User: What is the target, and what is the starting binder?

Reply: The target is an iron-sulfur cluster assembly protein; the sequence used may be only one domain of it. The binder is a nanobody, a single antibody domain that usually grips its target with three variable loops, CDR1 to CDR3. Residue numbers simply count along each chain as shown, not by an antibody numbering scheme.

Target sequence: MEGESKTADGLTTAKVYAKLREIHDPEIGAPITEIKLIDQVDIKDGVVAVKFHLTIPFCPPFFAVKIATDIVDAVSTLDGVKSVSLEVSNHYLADKLNKLFAARKSRDVTSNSLPVAHA

Starting nanobody: QVQLQESGGGLVQAGGSLRLSCAASGIIIGNDLLAWYRQTPGKQRERIAIIVGKDHTYYVDSVKGRFTISRDDAKNTMYLQMNSLIPEDTAVYYCNLRRYRIGEMLEFWGRGTQVTVSS

Backbone model:
């Protein structure tokens, strides 16, 4: 499905998808875009919202965490990104995973260069 | 008790086609990761094609566009259609079924079928 959101800083859904193509599913080994895991990409005021799903609901939750971490890291390299909002579906721990993703979003996008060990 | 049995291998001229079948018994194929692997002597077994459900397929570059993985639930069988075969496709081909349950991963292998592509 298409995402048409843009910002004045040249951040586009096309640029986000280009970054997402670099990310591989840890079980399948394929680019997550090629195996159609990305359901939605929206951009509003520098917040990039990415919705994705897993193909096997009972797979280890680490696979979802790895994909989520890779999405944040890749998308955060784009100019104009203030934060990345994630939502996962089709997993038996989806609610817990989404709470974890929300906690990670509460930090500034640039904070991935800051140590978290001082918390 | 669970068995996967490949068939359809053999000798074929370069440019030809084969269809491999993998019949399952003792298990009903469901929401599983189904894959074909191949192995040449002295090399590691390579996963070349994957299917999960109808929309989640992936192929390594060396077979993309020439091979098609599929499943027929009524026959409890998965397939690999192999077109435009080249001598480098010569290998033993294995089917694989991986099933996730909460806290558990089950994996089953076929015994393998030889494919030989003559120049």
């Amino acid at each position: 499905m298409e995402g048409e959101s843009k910002t004045a800083d040249g951040l586009t859904t096309a640029k986000v998808y280009a970054k997402l193509r670099e990310i591989h599913d840890p079980e399948i080994g394929a680019p997550i875009t090629e195996i159609k895991l990305i359901d939605q990409v929206d951009i509003k005021d520098g917040v990039v919202a990415v919705k994705f799903h897993l193909t096997i609901p009972f797979c280890p939750p680490f696979f979802a965490v790895k994909i989520a971490t890779d999405i944040v890291d890749a998308v955060s390299t784009l100019d104009g990104v203030k934060s990345v909002s994630l939502e996962v579906s089709n997993h038996y721990l989806a609610d817990k995973l989404n709470k974890l993703f929300a906690a990670r979003k509460s930090r500034d996008v640039t904070s991935n260069s800051l140590p978290v060990a001082h918390a | 008790q669970v068995q996967l049995q490949e068939s359809g291998g053999g000798l074929v001229q370069a440019g030809g086609s084969l269809r491999l079948s993998c019949a399952a018994s003792g298990i009903i194929i469901g929401n599983d990761l189904l894959a074909w692997y191949r192995q040449t002597p002295g090399k590691q077994r390579e996963r070349i094609a994957i299917i999960v459900g109808k929309d989640h397929t992936y192929y390594v570059d060396s077979v993309k566009g020439r091979f098609t993985i599929s499943r027929d639930d009524a026959k409890n069988t998965m397939y690999l259609q192999m077109n435009s075969l080249i001598p480098e496709d010569t290998a033993v081909y294995y089917c694989n079924l991986r099933r996730y349950r909460i806290g558990e991963m089950l994996e089953f292998w076929g015994r393998g079928t030889q494919v030989t592509v003559s120049s």

User: Where on the target does the nanobody sit?

Reply: Mostly on loops. One stretch runs from Glu27 to Ala30, another from Thr55 to Pro60, with Tyr92 at the edge and Ile35 and Phe63 contributed by helices. The surface is largely greasy, with Glu27 as a negative charge and some exposed backbone. In the starting design, the binder's Arg98 forms a salt bridge with Glu27, and its Tyr100 hydrogen-bonds to Glu27 while covering Ile56, Phe58, Cys59 and Pro60. Binder residues Leu33, Ile50, Val52 and Ile102 add hydrophobic contacts, and framework Arg47 hydrogen-bonds to the backbone of Glu27 and Ile28.

User: How far can the comparisons be trusted?

Reply: Structures and changes in binding alike are a model's predictions; none of them is a laboratory observation. Each design is compared with the parent, meaning the best-ranked design so far.

User: Start with CDR3. What does R98H + Y100L do to the starting design?

Reply: It scores far below the parent in the prediction, so the starting design remains the parent. Arg98 and Tyr100 both engage Glu27, and Tyr100 also covers the greasy loop beside it. With His98 and Leu100, the model no longer settles on a reliable placement, so there are no new contacts to interpret. A likely reason is that leucine cannot hydrogen-bond through its side chain and histidine carries a weaker positive charge than arginine, but the pair doesn't show which change costs more.

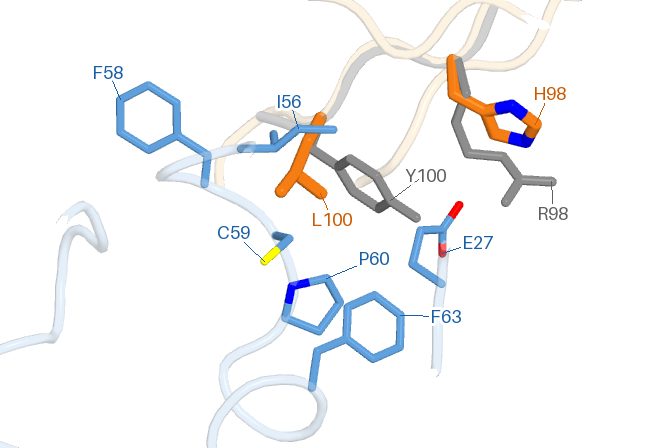
R98H + Y100L laid onto the earlier design's pose, with the old side chains gray, the new ones orange and target residues Glu27, Ile56, Phe58, Cys59, Pro60 and Phe63 blue. Throughout, dashed lines are the polar contacts of just the one model drawn; the discussion ignores those that don't recur across predictions.

User: In CDR2, Tyr58 lies against Ile28, Ala30, Pro31 and Glu34 of the target. What about Y58N?

Reply: This design comes out ahead in the prediction, and Y58N is carried into the new parent. Asn58 gives up the contacts with Pro31 and Glu34 but still touches Ile28 and Ala30, and its side chain now hydrogen-bonds to the backbone of Ile28. Nearby, the binder's Lys64 loses its salt bridge with Glu34, and its His56 loses a hydrogen bond to the target's His53 but gains contact with Ile35. The gain probably reflects a small polar side chain suiting exposed backbone better than a bulky ring does.

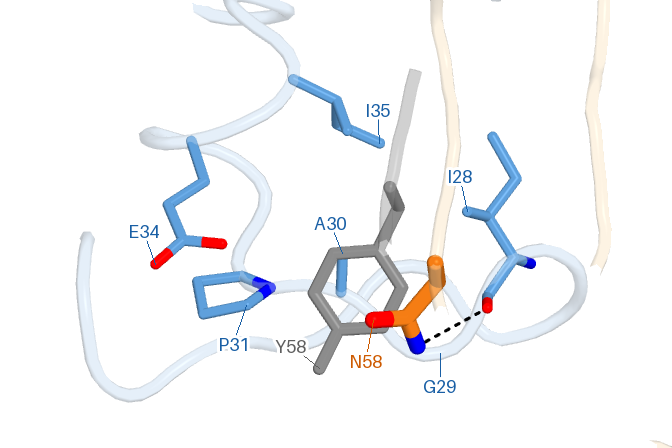
Y58N, shown with target residues Ile28, Gly29, Ala30, Pro31, Glu34 and Ile35.

User: Gly30 in CDR1 has no steady contact with the target. Does G30S matter?

Reply: It ranks about level with the parent, so it is not carried forward. Ser30 makes no steady contact either. The neighboring Asn31 loses its hydrogen bond to the backbone of Thr55, yet the ranking hardly moves, and the contacts don't show what offsets that loss.

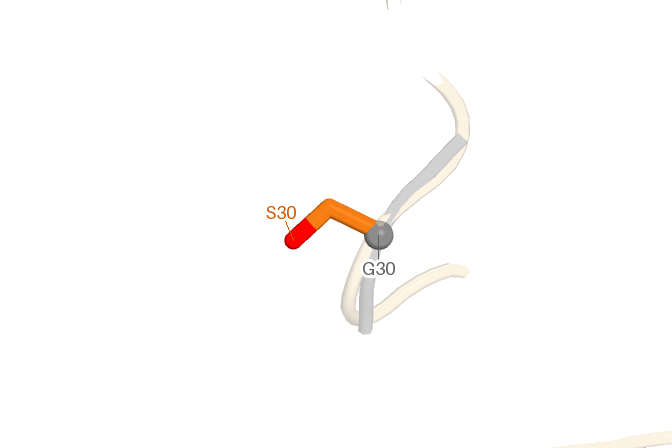
G30S, with no target residue close enough to be drawn.

User: Ile50 in CDR2 rests on the target's Ile28. What happens with I50V?

Reply: The calculation favors neither version clearly, and the parent keeps Ile50. Val50 still covers Ile28, although the binder's Leu33 loses its contact with Ile56. Valine is only slightly smaller than isoleucine and just as greasy, which probably explains the near tie.

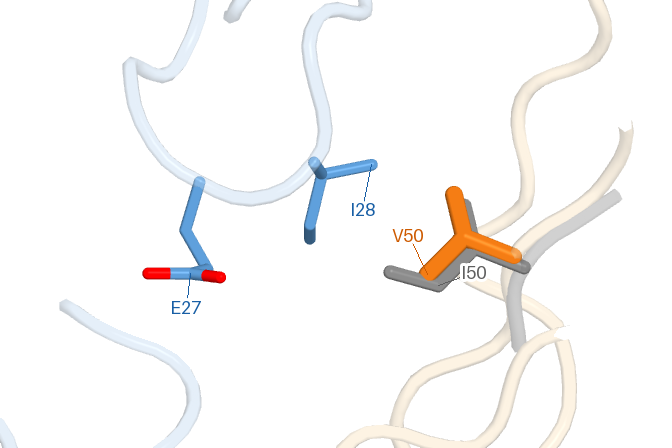
I50V, shown with target residues Glu27 and Ile28.

User: Now a pair: L33M + Y100F. Leu33 touches Glu27 and Ile56, and Tyr100 is the large CDR3 contact.

Reply: The pair is strongly disfavored by the calculation, and the parent stands. No dependable binding pose emerges, so the fate of the individual contacts is unknown. Phenylalanine keeps the aromatic ring but lacks the hydroxyl, so losing the hydrogen bond to Glu27 is a plausible cause. Met33 could also contribute, and this design cannot separate the two.

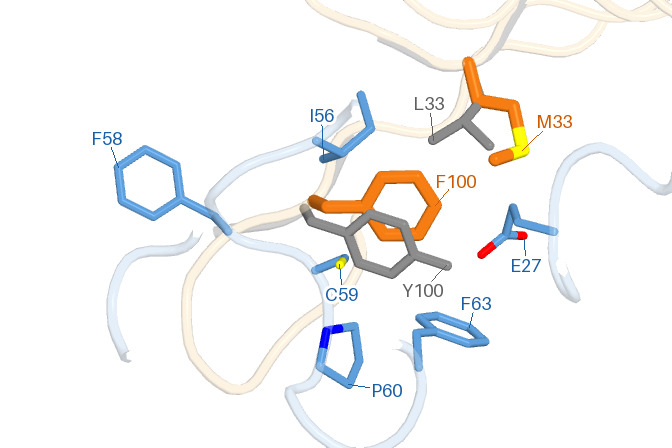
L33M + Y100F laid onto the earlier design's pose, with target residues Glu27, Ile56, Phe58, Cys59, Pro60 and Phe63.

User: Ile102 in CDR3 sits against Phe58 and Tyr92. How does I102V fare?

Reply: Its expected affinity is essentially unchanged, so Ile102 stays in the parent. Val102 touches the same two aromatic residues. Here too, a slightly smaller hydrophobic side chain seems to do much the same job.

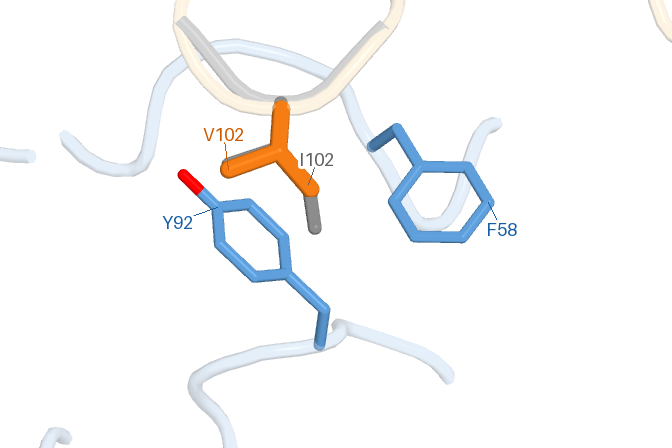
I102V, shown with target residues Phe58 and Tyr92.

User: What if both CDR2 contacts near Ile28 change at once, as I50A + N58L?

Reply: This design ranks much worse than the parent and is dropped. The model finds no trustworthy pose for it. Ala50 offers much less greasy surface to Ile28, while Leu58 cannot replace the side-chain hydrogen bond that Asn58 makes to the backbone of Ile28. Either loss could be responsible, or both together.

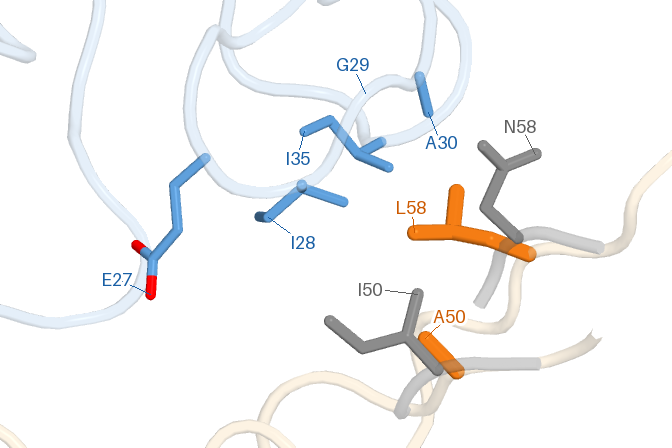
I50A + N58L, shown with target residues Glu27, Ile28, Gly29, Ala30 and Ile35.

User: Back to the CDR3 arginines: R98L + R101K. Arg98 pairs with Glu27, while Arg101 only grazes Phe58.

Reply: The pair is expected to reduce affinity sharply, and the parent is unchanged. Again the predicted complex is too uncertain to read contacts from. Leu98 has no charge to offer Glu27, whereas R101K keeps the positive charge at a position with little contact. Suspicion therefore falls on R98L, though neither mutation is tested alone here.

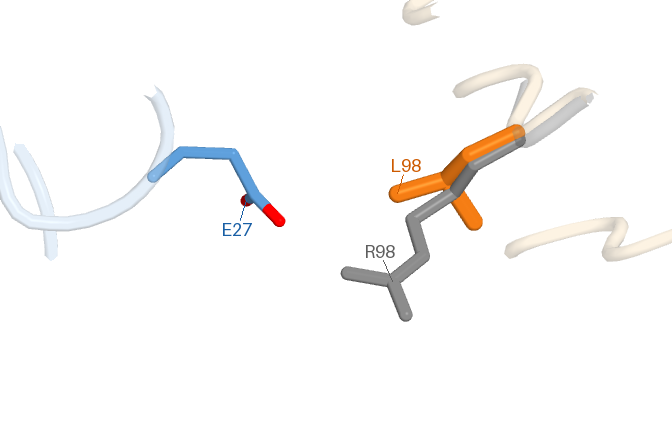
R98L, from the design R98L + R101K, laid onto the earlier design's pose, with target residue Glu27.

User: What does Y100F do by itself?

Reply: It falls far behind the parent in the prediction, so Tyr100 stays. The only change is the loss of the tyrosine hydroxyl, which suggests that the hydrogen bond to Glu27 matters a great deal. It also shows that Y100F is enough to account for the poor showing of L33M + Y100F. The pose is unreliable, however, so the surviving contacts can't be checked.

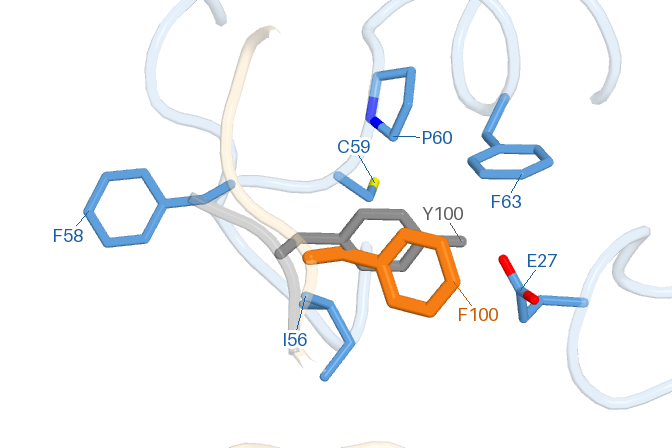
Y100F laid onto the earlier design's pose, with target residues Glu27, Ile56, Phe58, Cys59, Pro60 and Phe63.

User: Gly103, next to Ile102, has no steady contact. Could G103N add one?

Reply: It ranks about the same as the parent and is not adopted. Asn103 comes only within faint reach of the target's Tyr92 and Ala119. Such a marginal contact probably adds little.

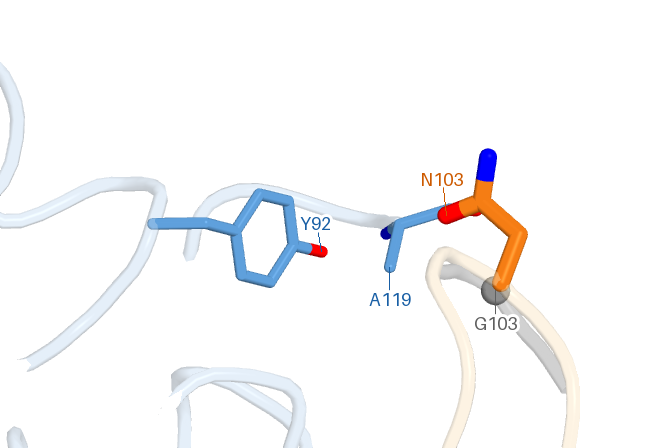
G103N, shown with target residues Tyr92 and Ala119.

User: What about N31D + I50M? Asn31 hydrogen-bonds to the backbone of Thr55, and Ile50 covers Ile28.

Reply: The prediction places this design well below the parent, which is retained. No firm pose is available to show what replaces those contacts. Asp31 brings a negative charge to a site that already contains Glu27, and Met50 is a longer, more flexible side chain than isoleucine. Either might hurt, and the pairing leaves the cause open.

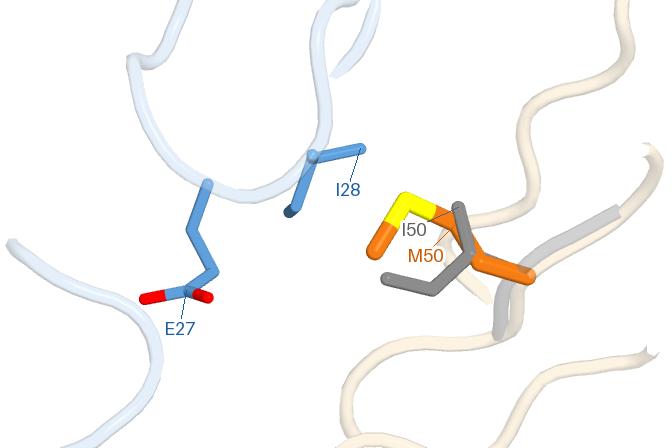
I50M, from the design N31D + I50M, laid onto the earlier design's pose, with target residues Glu27 and Ile28.

User: And I50K + I102V?

Reply: It is heavily disfavored, and neither mutation is kept. The binding pose is once more unresolved. Because I102V alone leaves the ranking level on this same parent, I50K is the likelier culprit: it puts a charged side chain where a greasy one meets Ile28.

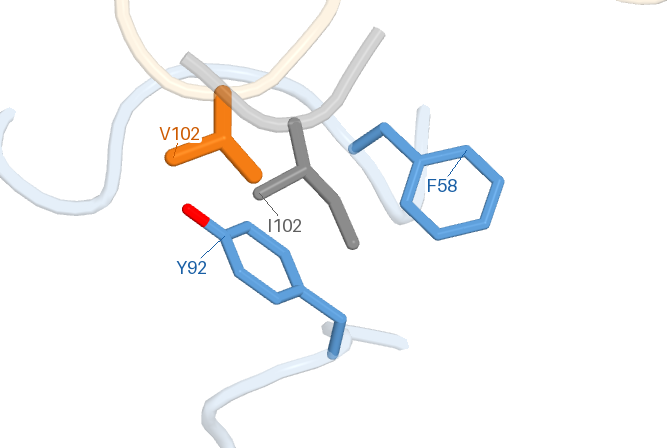
I102V, from the design I50K + I102V, laid onto the earlier design's pose, with target residues Phe58 and Tyr92.

User: Try the same two positions as I50V + I102P.

Reply: This design ranks better than the parent, and both mutations are carried forward. Val50 still covers Ile28, and Pro102 still touches Phe58 and Tyr92, while Leu33 loses its contact with Ile56. The contacts don't explain the gain. Since I50V alone makes little difference, the benefit probably depends on Pro102, but I102P is not tested separately.

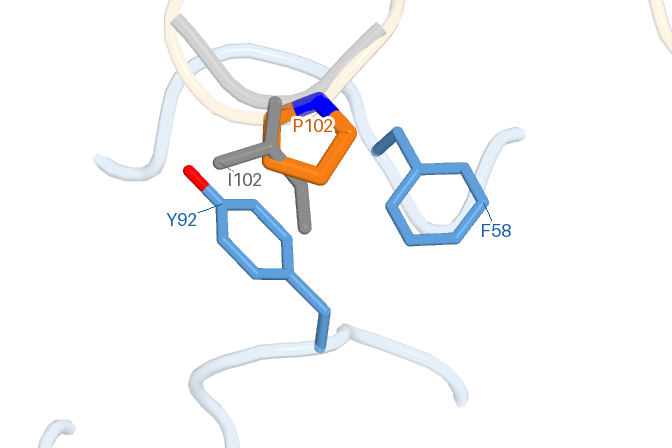
I102P, from the design I50V + I102P, shown with target residues Phe58 and Tyr92.

User: With Asn58, Val50 and Pro102 now in the parent, what does Y100F do?

Reply: It still scores far below the parent, so Tyr100 remains. This time the contacts can be read: Phe100 covers Glu27, Ile56, Phe58, Cys59 and Pro60 just as tyrosine does, but the hydrogen bond to Glu27 is gone. That supports the inference that the aromatic ring alone is not enough here.

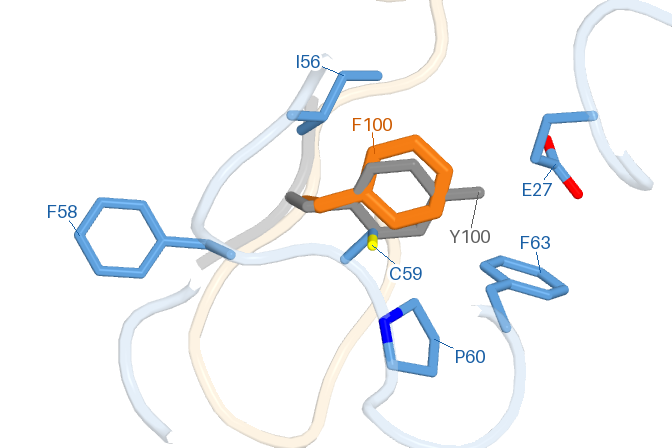
Y100F in the updated parent, shown with target residues Glu27, Ile56, Phe58, Cys59, Pro60 and Phe63.

User: And Y100N + P102R, which makes both CDR3 contacts polar?

Reply: The calculation rejects it by a wide margin, and the parent is kept. The nanobody shifts to a different pose, in which Asn100 has only weak contact with Ser106 and Asp108 of the target and Arg102 has no steady contact. Replacing an aromatic and a greasy side chain with polar ones probably removes much of the hold on the Phe58 region, though the two effects can't be divided.

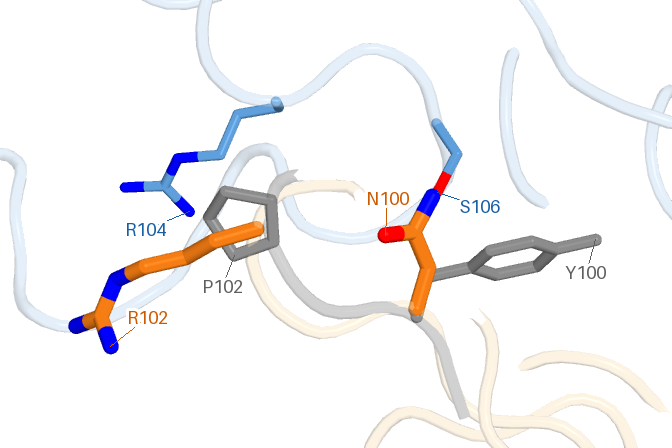
Y100N + P102R, with the old binder laid onto the new pose and target residues Arg104 and Ser106 drawn.

User: His56 in CDR2 touches Ile35 and Thr55. What does H56A do?

Reply: It comes out ahead of the parent, and H56A is adopted. Ala56 keeps the contact with Ile35 and gives up the one with Thr55. The contacts alone don't explain why less contact ranks higher; perhaps the larger, more polar histidine is simply a poor match for this spot.

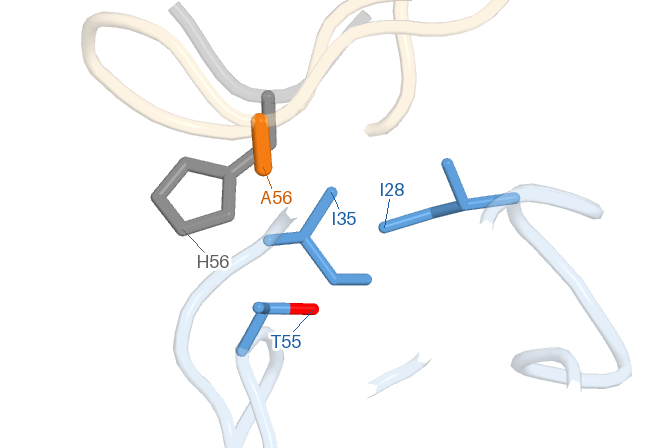
H56A, shown with target residues Ile28, Ile35 and Thr55.

User: Which design is best overall?

Reply: The one carrying I50V + H56A + Y58N + I102P, which ranks far better than the starting design in the prediction. Its modelled interface is confident, though whether it really binds is unknown.

Final nanobody: QVQLQESGGGLVQAGGSLRLSCAASGIIIGNDLLAWYRQTPGKQRERIAVIVGKDATNYVDSVKGRFTISRDDAKNTMYLQMNSLIPEDTAVYYCNLRRYRPGEMLEFWGRGTQVTVSS

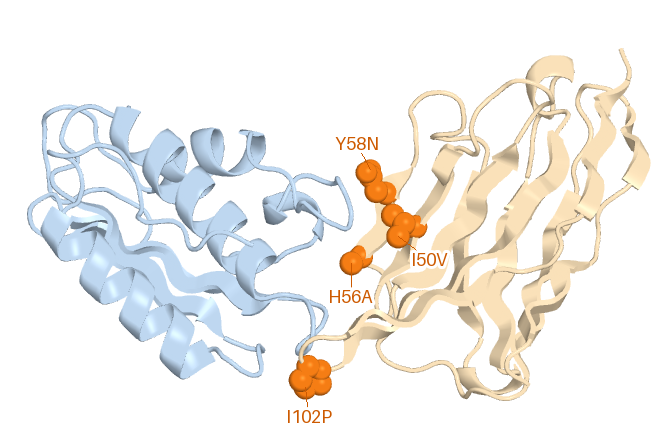
The whole final complex, with the target pale blue, the binder pale orange and the side chains that differ from the start shown as orange spheres.

User: What does this target want from a binder?

Reply: The predictions favor a CDR3 that meets both the charge of Glu27 and the greasy loop beside it. Position 100 is the clearest case: tyrosine supplies an aromatic surface and a hydrogen bond, and phenylalanine alone falls far behind in two different parents. Leucine and asparagine also fail there, though only alongside other mutations. At position 98, arginine suits Glu27; histidine and leucine do badly, again only in pairs.

Position 102 faces Phe58 and Tyr92 and accepts isoleucine, valine or proline, with proline part of the best design. Arginine there appears only in a failed pair. Position 50 needs a modest hydrophobic side chain over Ile28: isoleucine and valine rank alike, while alanine, methionine and lysine all appear in failed pairs, with lysine the most clearly suspect.

At position 58, a small polar asparagine that reaches the backbone of Ile28 is favored over tyrosine, and leucine fares poorly in a pair. At position 56, small alanine is favored over histidine. Positions 30 and 103 have little influence in the changes tried. The main things to avoid are losing the tyrosine hydroxyl at 100, removing the positive charge at 98 and placing a charge over Ile28. More contact is not always better: two of the favored changes, Y58N and H56A, replace a larger side chain with a smaller one.